Biochemist: The target is a DUF538 domain-containing protein from Pentapetalae, with the sequence MAKWIFNKLKGKPTKSLRDLLLEYNLPPGLFPQNIITYEFDVSNAKLIVYMSSACEVCFKDSSVMRYATSVKGTLSRGKLTGIDGMKTKVLVWVKVTSSNVESYTSDKLWFTAGVKKSRSKDAYEMPRDAVKVEEF

The starting design, an 80-residue minibinder, is QSIWRIGFEGGNPALNILQAVLIRERQGDAPEFLRRVAPYVEDLPEEELEEGLRRARRERSPAARAFARLIRRIRRALRQ

Backbone model:
């Protein structure tokens, strides 16, 4: 009890994924509403986000994103690179390897999924509920 | 030293951590995750630790057993 309370008082707060993404100038809707947890190692910028199942989000611009049970990437200001476990549908499902915004004021969210494509950053402003899909 | 962080969107953190442990085990890297998450597990309320322990005992995996051992060690230390 005392050790637990003592550590709380020394300020080991956890930050939501939404707040982490905002700190790094990425739209919070890049990931689903109902993640399990994430881990982030600042020393090597490695982010891992955990979902209870493989899942899909449909966005207001009709784009779709699928997430594996863990999604990994390198998180830096305005970008998530080296992504594993994320894919989107162009004509077919394609692995997303990176995503970025160019500046704080940009209205575009860029994705590299084979080729580089932009989508409306506003479509990704808020985390959305996901539906379960088959694991990949 | 590494600045490692963990974060949650809701629910019982001990259960969420257990799910992450099981995912990392399927990828062959549960021990590193367990070492890194231990300080955060130490910070959890007794009620959450008890639920986490109960759920971990139902899992048939080495990583879940390791998580259960971590919780038992923490609970012993808190009772001293």
């Amino acid at each position: 009890m005392a050790k637990w309370i003592f550590n709380k008082l020394k300020g080991k707060p956890t930050k939501s994924l939404r707040d982490l993404l905002l700190e790094y100038n990425l739209p919070p809707g890049l990931f689903p509403q109902n993640i399990i947890t994430y881990e982030f190692d600042v020393s090597n910028a490695k982010l891992i986000v955990y979902m209870s199942s493989a899942c899909e989000v449909c966005f207001k611009d009709s784009s779709v994103m699928r997430y594996a049970t863990s999604v990994k990437g390198t998180l830096s200001r305005g970008k998530l690179t080296g992504i594993d476990g994320m894919k989107t549908k162009v004509l077919v499902w394609v692995k997303v390897t990176s995503s970025n915004v160019e500046s704080y004021t940009s209205d575009k969210l860029w994705f590299t999924a084979g080729v580089k494509k932009s989508r409306s950053k506003d479509a990704y402003e808020m985390p959305r509920d996901a539906v379960k899909v088959e694991e990949f | 030293q590494s600045i490692w962080r963990i974060g949650f969107e809701g629910g019982n953190p001990a259960l969420n951590i257990l799910q992450a442990v099981l995912i990392r085990e399927r990828q062959g890297d549960a021990p590193e995750f367990l070492r890194r998450v231990a300080p955060y597990v130490e910070d959890l309320p007794e009620e959450e630790l008890e639920e986490g322990l109960r759920r971990a005992r139902r899992e048939r995996s080495p990583a879940a057993r390791a998580f259960a051992r971590l919780i038992r060690r923490i609970r012993r230390a808190l009772r001293q």

Where do they meet?

Structural biologist: The binder's first strand pairs with the target's strand around Thr37 to Phe40. Its first helix lies across target Ile36 and Tyr50, and its second reaches target Glu39 and Asp41. Nothing here is measured in a lab: the structures and the effect of every substitution are computed predictions.

Biochemist: Take binder substitutions I6T, G7I and P45F. Ile6 only grazes the target, Gly7 makes backbone hydrogen bonds with target Thr37 and Tyr38, and loop residue Pro45 touches target Trp4. What happens to the interaction?

Structural biologist: It is predicted to loosen greatly, leaving no reliable pose. A branched side chain at position 7 may crowd the strand pairing, though any of the three could contribute.

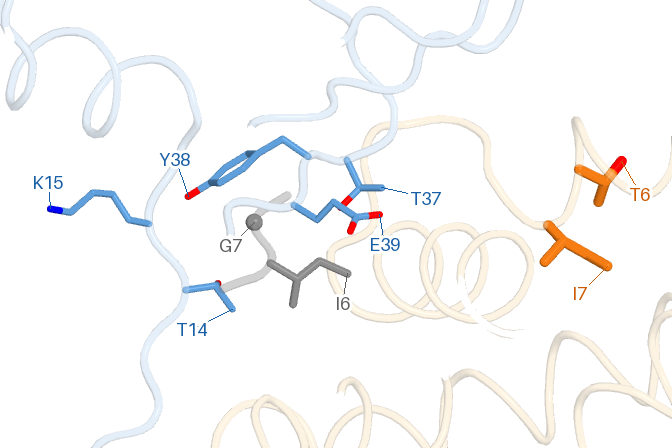
G7I and I6T, overlaid on the baseline pose near target Thr37 and Tyr38, with old side chains gray, new ones orange and target residues blue. Dashes in these pictures mark polar contacts in a single prediction; only those that persist from model to model count as bonds in the text.

Biochemist: Now R5Q with Q27E. Strand residue Arg5 forms a salt bridge with target Glu23 but sits near target Lys15. Gln27, in the first helix, hydrogen-bonds to target Ser70. Bad news for binding?

Structural biologist: No, predicted binding rises, and this variant becomes the baseline. Gln5 hydrogen-bonds to target Tyr38 and packs against Phe40, while Glu27 keeps the Ser70 bond and pairs with target Lys72. Relieving repulsion and adding a charge pair could both help.

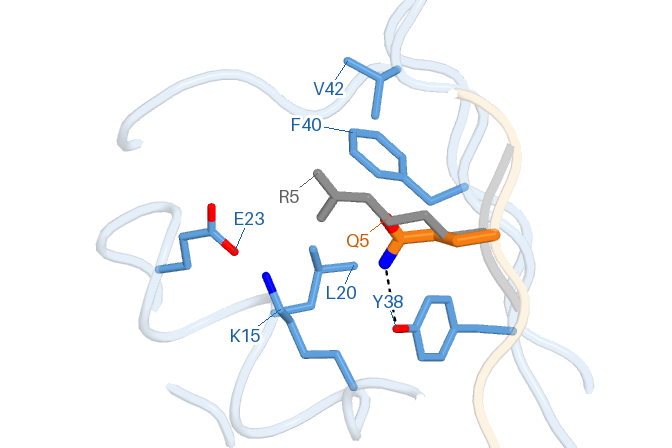
R5Q near target Lys15, Glu23, Tyr38 and Phe40.

Biochemist: Loop residue Phe8 rests on target Thr37. In the first helix, Ala20 and Arg24 meet target Tyr50, and Arg24 also pairs with target Glu39. Would F8E, A20L and R24Q impair recognition?

Structural biologist: Yes, severely, with no dependable pose predicted. Losing the salt bridge or crowding Tyr50 could be responsible, as could the new charge at position 8.

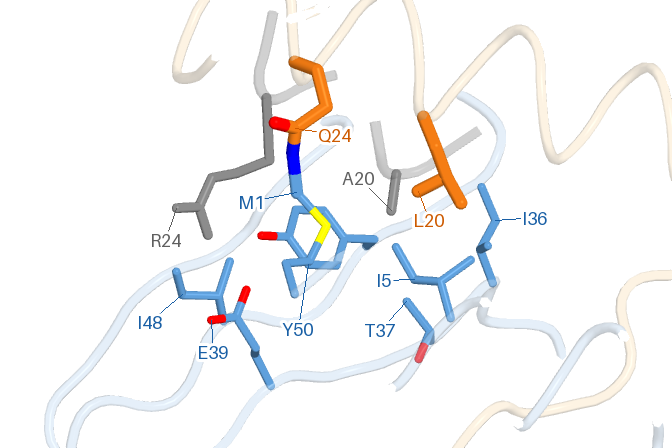
A20L and R24Q near target Glu39 and Tyr50.

Biochemist: What do E9A and F33N do? Loop residue Glu9 hydrogen-bonds to the backbone of target Leu17 and touches Ile35. Phe33, in the second helix, covers target Glu39.

Structural biologist: They loosen the modelled interaction sharply. Ala9 keeps only the Ile35 contact, Asn33 loses touch, and the binder shifts, giving up bonds to target Tyr38, Glu39 and Asp41. The original pair may help hold the pose.

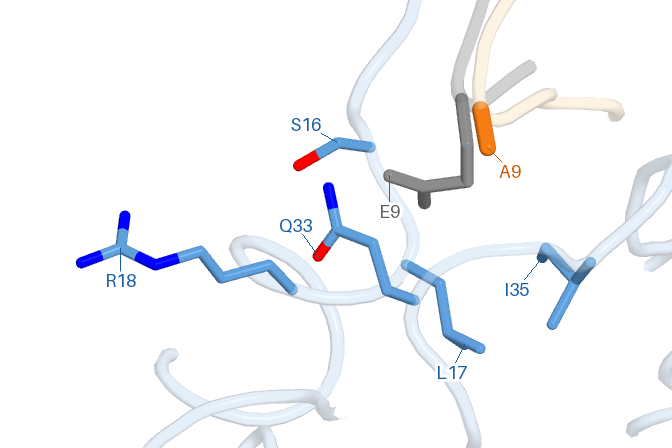
E9A near target Leu17 and Ile35.

Biochemist: Do I3F, Q19L and P39A hurt? Ile3 bonds backbone to backbone with target Val42, Gln19 lies against target Ile36, and Pro39 has no steady partner.

Structural biologist: Yes, predicted binding suffers badly, and no convincing pose remains. The contacts don't single out a cause.

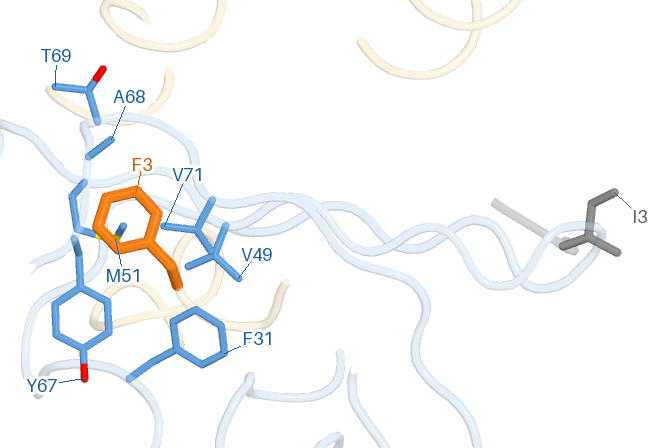
I3F, overlaid on the baseline pose, with target Val49, Met51 and Thr69.

Biochemist: Suppose I say A20S alone, at the alanine touching target Tyr50, impairs recognition. True?

Structural biologist: True, and drastically: the prediction finds no trustworthy pose. Serine adds just a hydroxyl, so I infer that this snug spot against the ring is a poor place to bury a polar group.

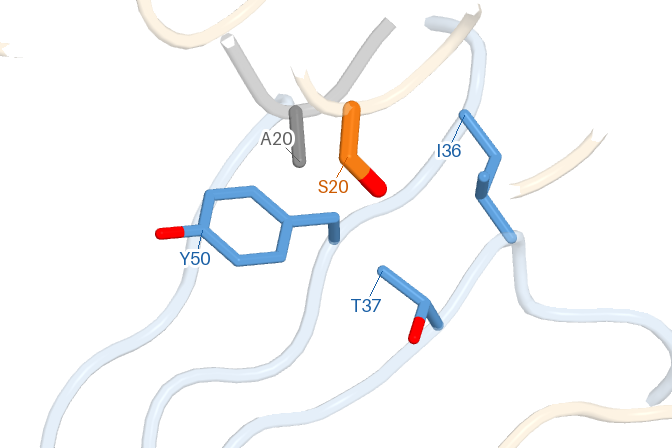
A20S near target Ile36 and Tyr50.

Biochemist: Asp43, in the second helix, brushes target Leu9. What does D43E do?

Structural biologist: Nothing notable; the predicted interaction holds, and the baseline stays. Glu43 reaches target Gly11, but a longer acid at this edge seems to add little.

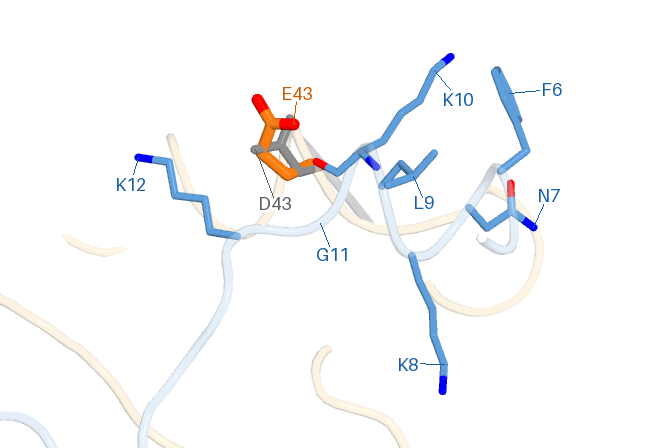
D43E near target Leu9 and Gly11.

Biochemist: Are A20L, R24F and Y40F bad news? Ala20 and Arg24 meet target Tyr50, Arg24 pairs with target Glu39, and Tyr40 has no steady contact in this baseline.

Structural biologist: Yes, predicted binding collapses, with no settled pose. Phenylalanine cannot replace arginine's salt bridge and leucine may be too large, but their effects are not separated.

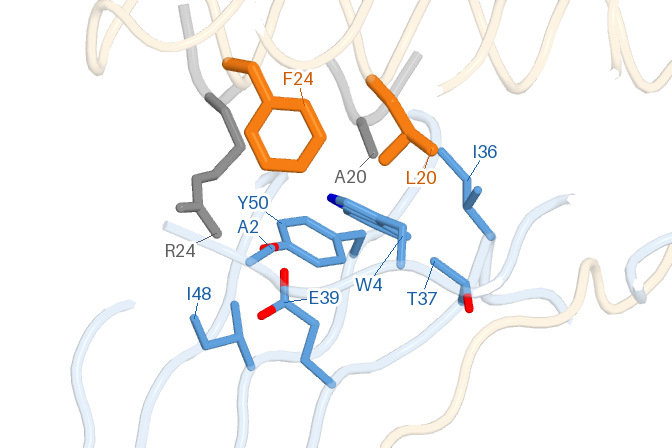
R24F and A20L near target Glu39 and Tyr50.

Biochemist: Glu42, in the second helix, has no lasting target contact. Would E42Q impair recognition?

Structural biologist: It would, heavily, in the prediction. Gln42 makes no steady contact either, and binder Asp43 even gains a salt bridge with target Lys12. The contacts don't explain this loss.

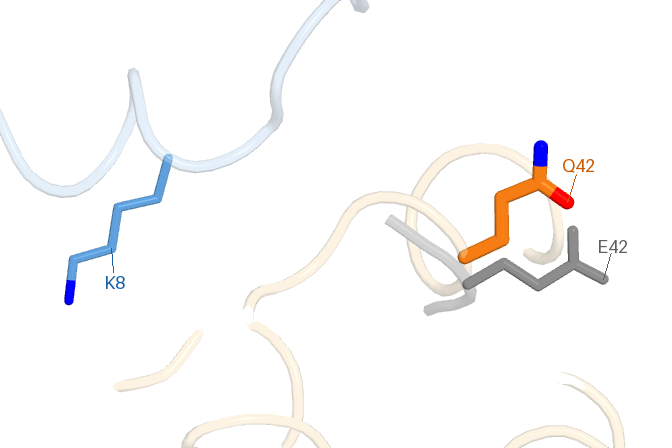
E42Q with target Lys8.

Biochemist: What about G7V, E9M and I23A? Gly7 pairs with the target strand, Glu9 bonds to target Leu17, and Ile23, in the first helix, leans on target Tyr50.

Structural biologist: The modelled interaction loosens so much that no pose is credible. Valine may crowd the strand while alanine leaves Tyr50 less covered, and methionine cannot make glutamate's hydrogen bond.

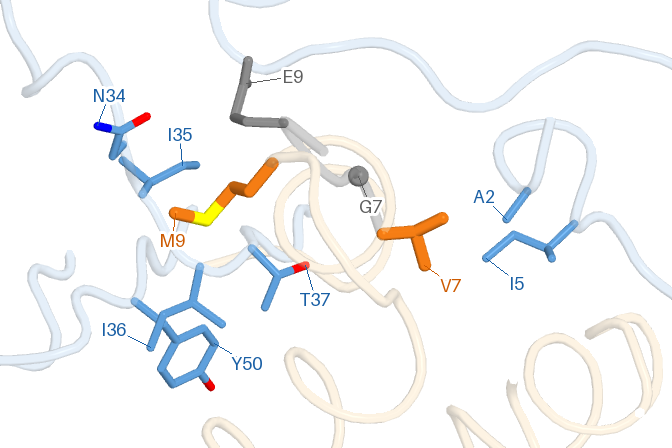
E9M and G7V, overlaid on the baseline pose, near target Ile35 and Thr37.

Biochemist: Does F8L, replacing the ring that rests on target Thr37, cost binding?

Structural biologist: No, predicted binding rises, giving a new baseline. Leu8 makes a backbone hydrogen bond with target Lys15, and binder Ile6, Glu9 and Asp43 gain contacts with target Thr37, Ser16 and Lys12, respectively. The smaller side chain may let the loop settle closer.

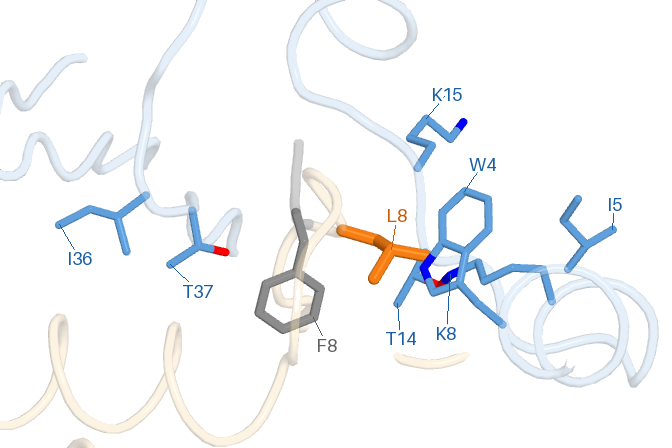
F8L near target Lys15 and Thr37.

Biochemist: True or false: G7H, at the glycine bonded to target Thr37 and Tyr38, impairs recognition.

Structural biologist: True, the predicted loss is large. His7 keeps those bonds and adds contacts with target Lys15, Ser16 and Tyr38, but binder Glu9 loses target Ser16 and Leu17. A side chain here probably displaces the neighbouring loop.

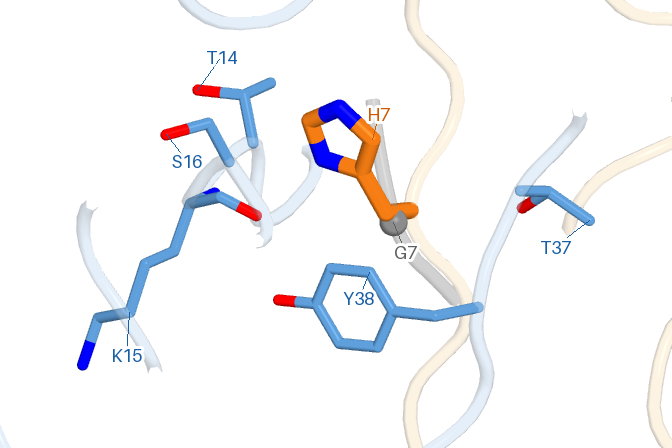
G7H near target Lys15, Ser16 and Tyr38.

Biochemist: Glu47, in the third helix, has no steady target partner. What does E47R do?

Structural biologist: Little; the computed interaction holds, and we keep the baseline. Arg47 finds no partner either, which may explain the tolerance, although binder Asp43 loses its bridge to target Lys12.

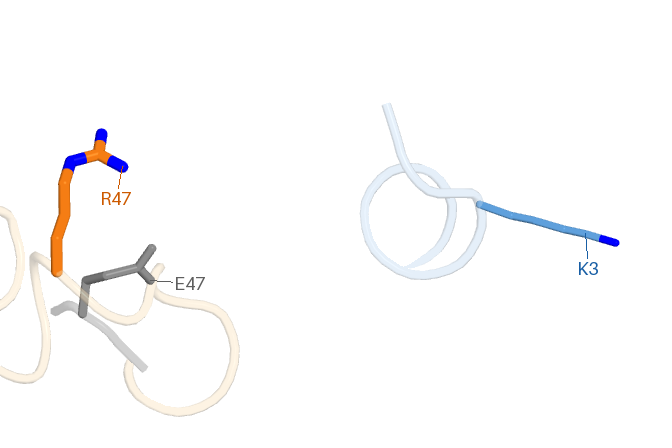
E47R with target Lys3.

Biochemist: Are I3N, L8F and V21L bad news? Ile3 and Leu8 make backbone bonds with target Val42 and Lys15, respectively, while Val21 has no regular contact.

Structural biologist: The predicted news is neutral, so none is kept. Asn3 retains its bond and touches target Ser43, while Phe8 trades the Lys15 bond for packing on target Thr14 and Thr37. Gains and losses may cancel.

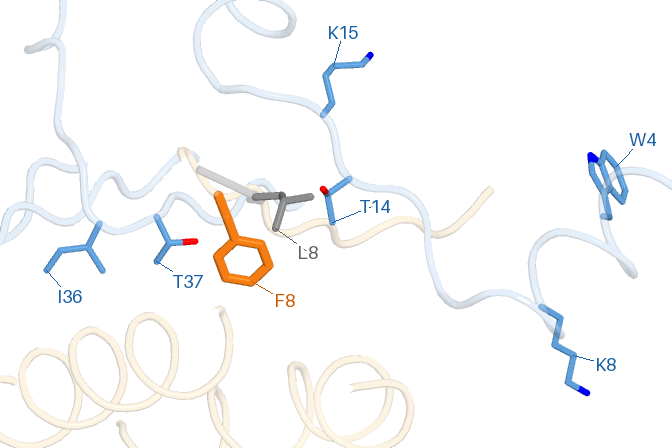
L8F near target Thr14, Lys15 and Thr37.

Biochemist: Glu9 now touches target Ser16 and Ile35 and bonds to Leu17. Would E9M alone impair recognition?

Structural biologist: Yes, predicted recognition is plainly weaker. Met9 lies on target Thr37 instead, and binder Arg36 switches from target Asp41 to Glu39. Glutamate's polar tip probably helps position this loop.

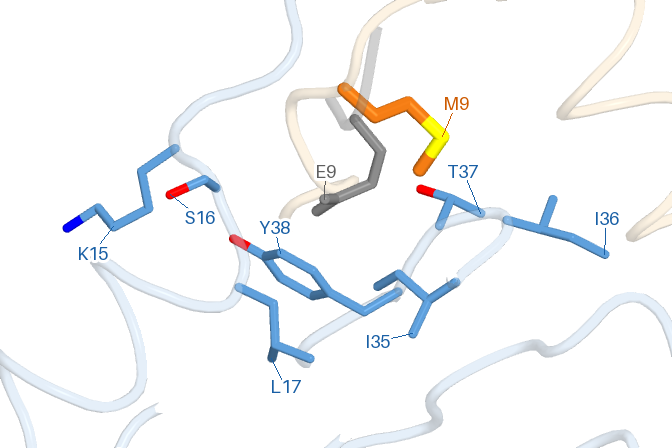
E9M near target Ser16, Leu17 and Thr37.

Biochemist: What do Q5H, E9H and R24I do? Gln5 sits against target Phe40, Glu9 against Ser16 and Leu17, and Arg24 against Glu39 and Tyr50.

Structural biologist: They greatly loosen the predicted interaction, leaving the pose unresolved. Three polar contact residues change together, and the lost Glu39 salt bridge is only one possible cause.

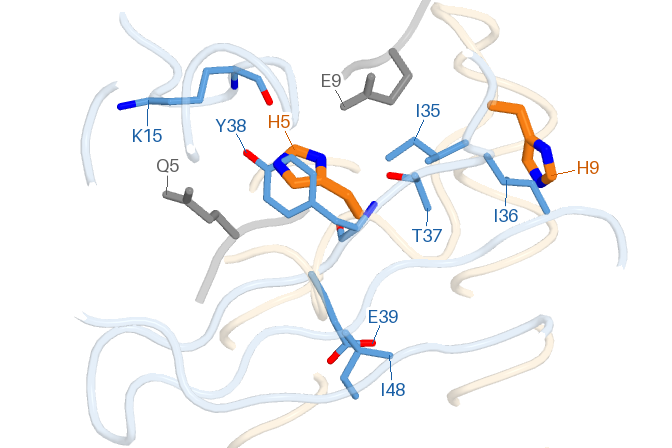
Q5H and E9H, overlaid on the baseline pose, near target Lys15 and Tyr38.

Biochemist: Do I3N, D29G and I74V hurt? Ile3 has its backbone bond to target Val42. Asp29, in a loop, and Ile74, in the fourth helix, make no steady target contact.

Structural biologist: No, predicted binding rises, and all three enter the baseline. Asn3 keeps the bond, while Gly29 and Val74 stay out of contact. Binder Tyr40 gains target Thr14, but other packing is lost, so the contacts don't explain the gain.

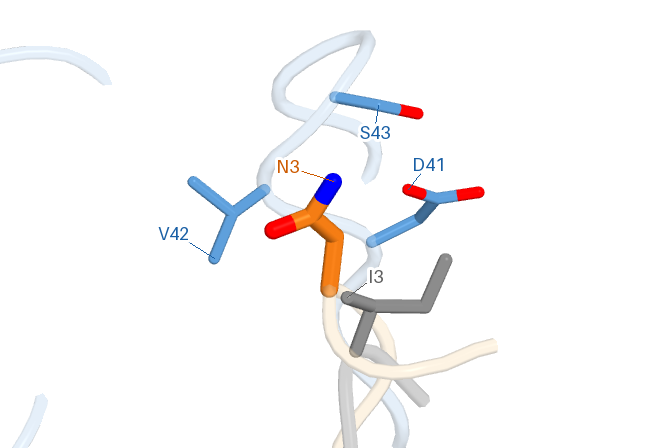
I3N near target Val42 and Ser43.

Biochemist: Glu9 touches target Ser16, Gln19 touches Ile36, and Ala20 touches Tyr50. I propose that E9K, Q19Y and A20F impair recognition. True?

Structural biologist: True, and severely, with no firm pose predicted. Two added rings may overfill the helix contact, though the charge reversal could matter too.

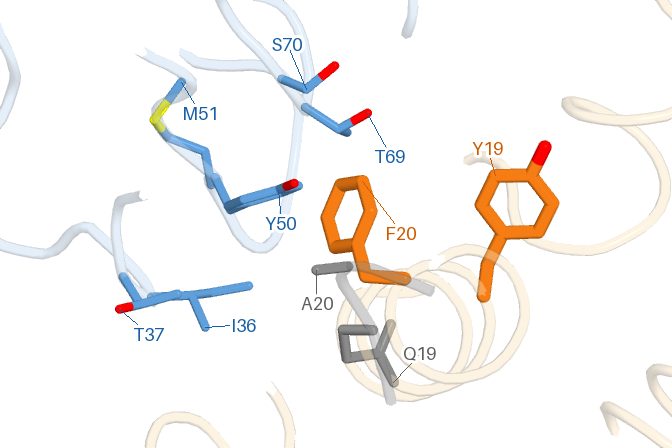
A20F and Q19Y near target Ile36 and Tyr50.

Biochemist: Arg36, in the second helix, forms a salt bridge with target Asp41. What does R36K do?

Structural biologist: Nothing notable; the predicted interaction holds, and the baseline keeps arginine. Lys36 makes the same bridge, suggesting that either positive side chain serves.

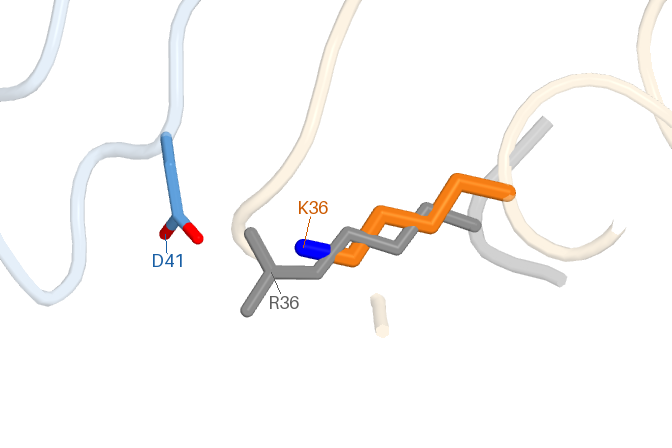
R36K with target Asp41.

Biochemist: Which design comes out best overall?

Structural biologist: The one carrying I3N, R5Q, F8L, Q27E, D29G and I74V. It is predicted to bind far better than the start, with a confidently modelled interface. Its sequence is QSNWQIGLEGGNPALNILQAVLIREREGGAPEFLRRVAPYVEDLPEEELEEGLRRARRERSPAARAFARLIRRVRRALRQ

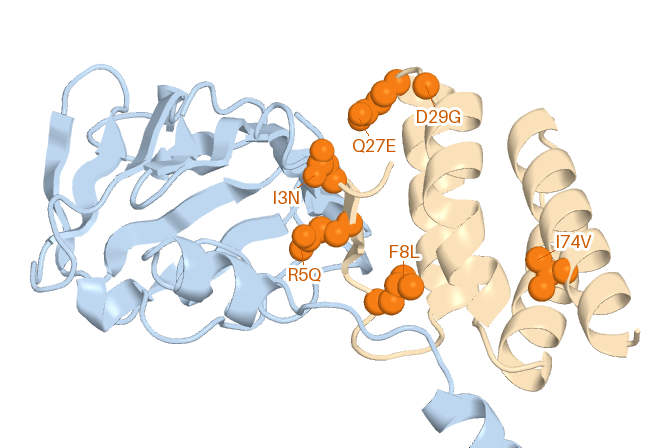
The final complex, with the target pale blue, the binder pale orange and side chains that differ from the start as orange spheres.

Biochemist: So what does this target want from a binder?

Structural biologist: The predictions favor backbone pairing from binder positions 3, 5 and 7 along target Thr37 to Val42, with glycine at 7. The following loop does best with leucine at 8 and glutamate at 9. Target Tyr50 appears to want small, nonpolar Ala20, with Ile23 alongside.

Around that core, they favor Trp4, Arg24 and Phe33 at target Glu39, and arginine or lysine at 36 for target Asp41. Neutral Gln5 near target Lys15 and acidic Glu27 at target Lys72 are favored as a pair.

They argue against a bulky residue at 7, a hydroxyl at 20, methionine at 9 and, for unclear reasons, glutamine at 42. Enlarging Ala20 or replacing Arg24 also looks risky, though that evidence comes only from combined substitutions.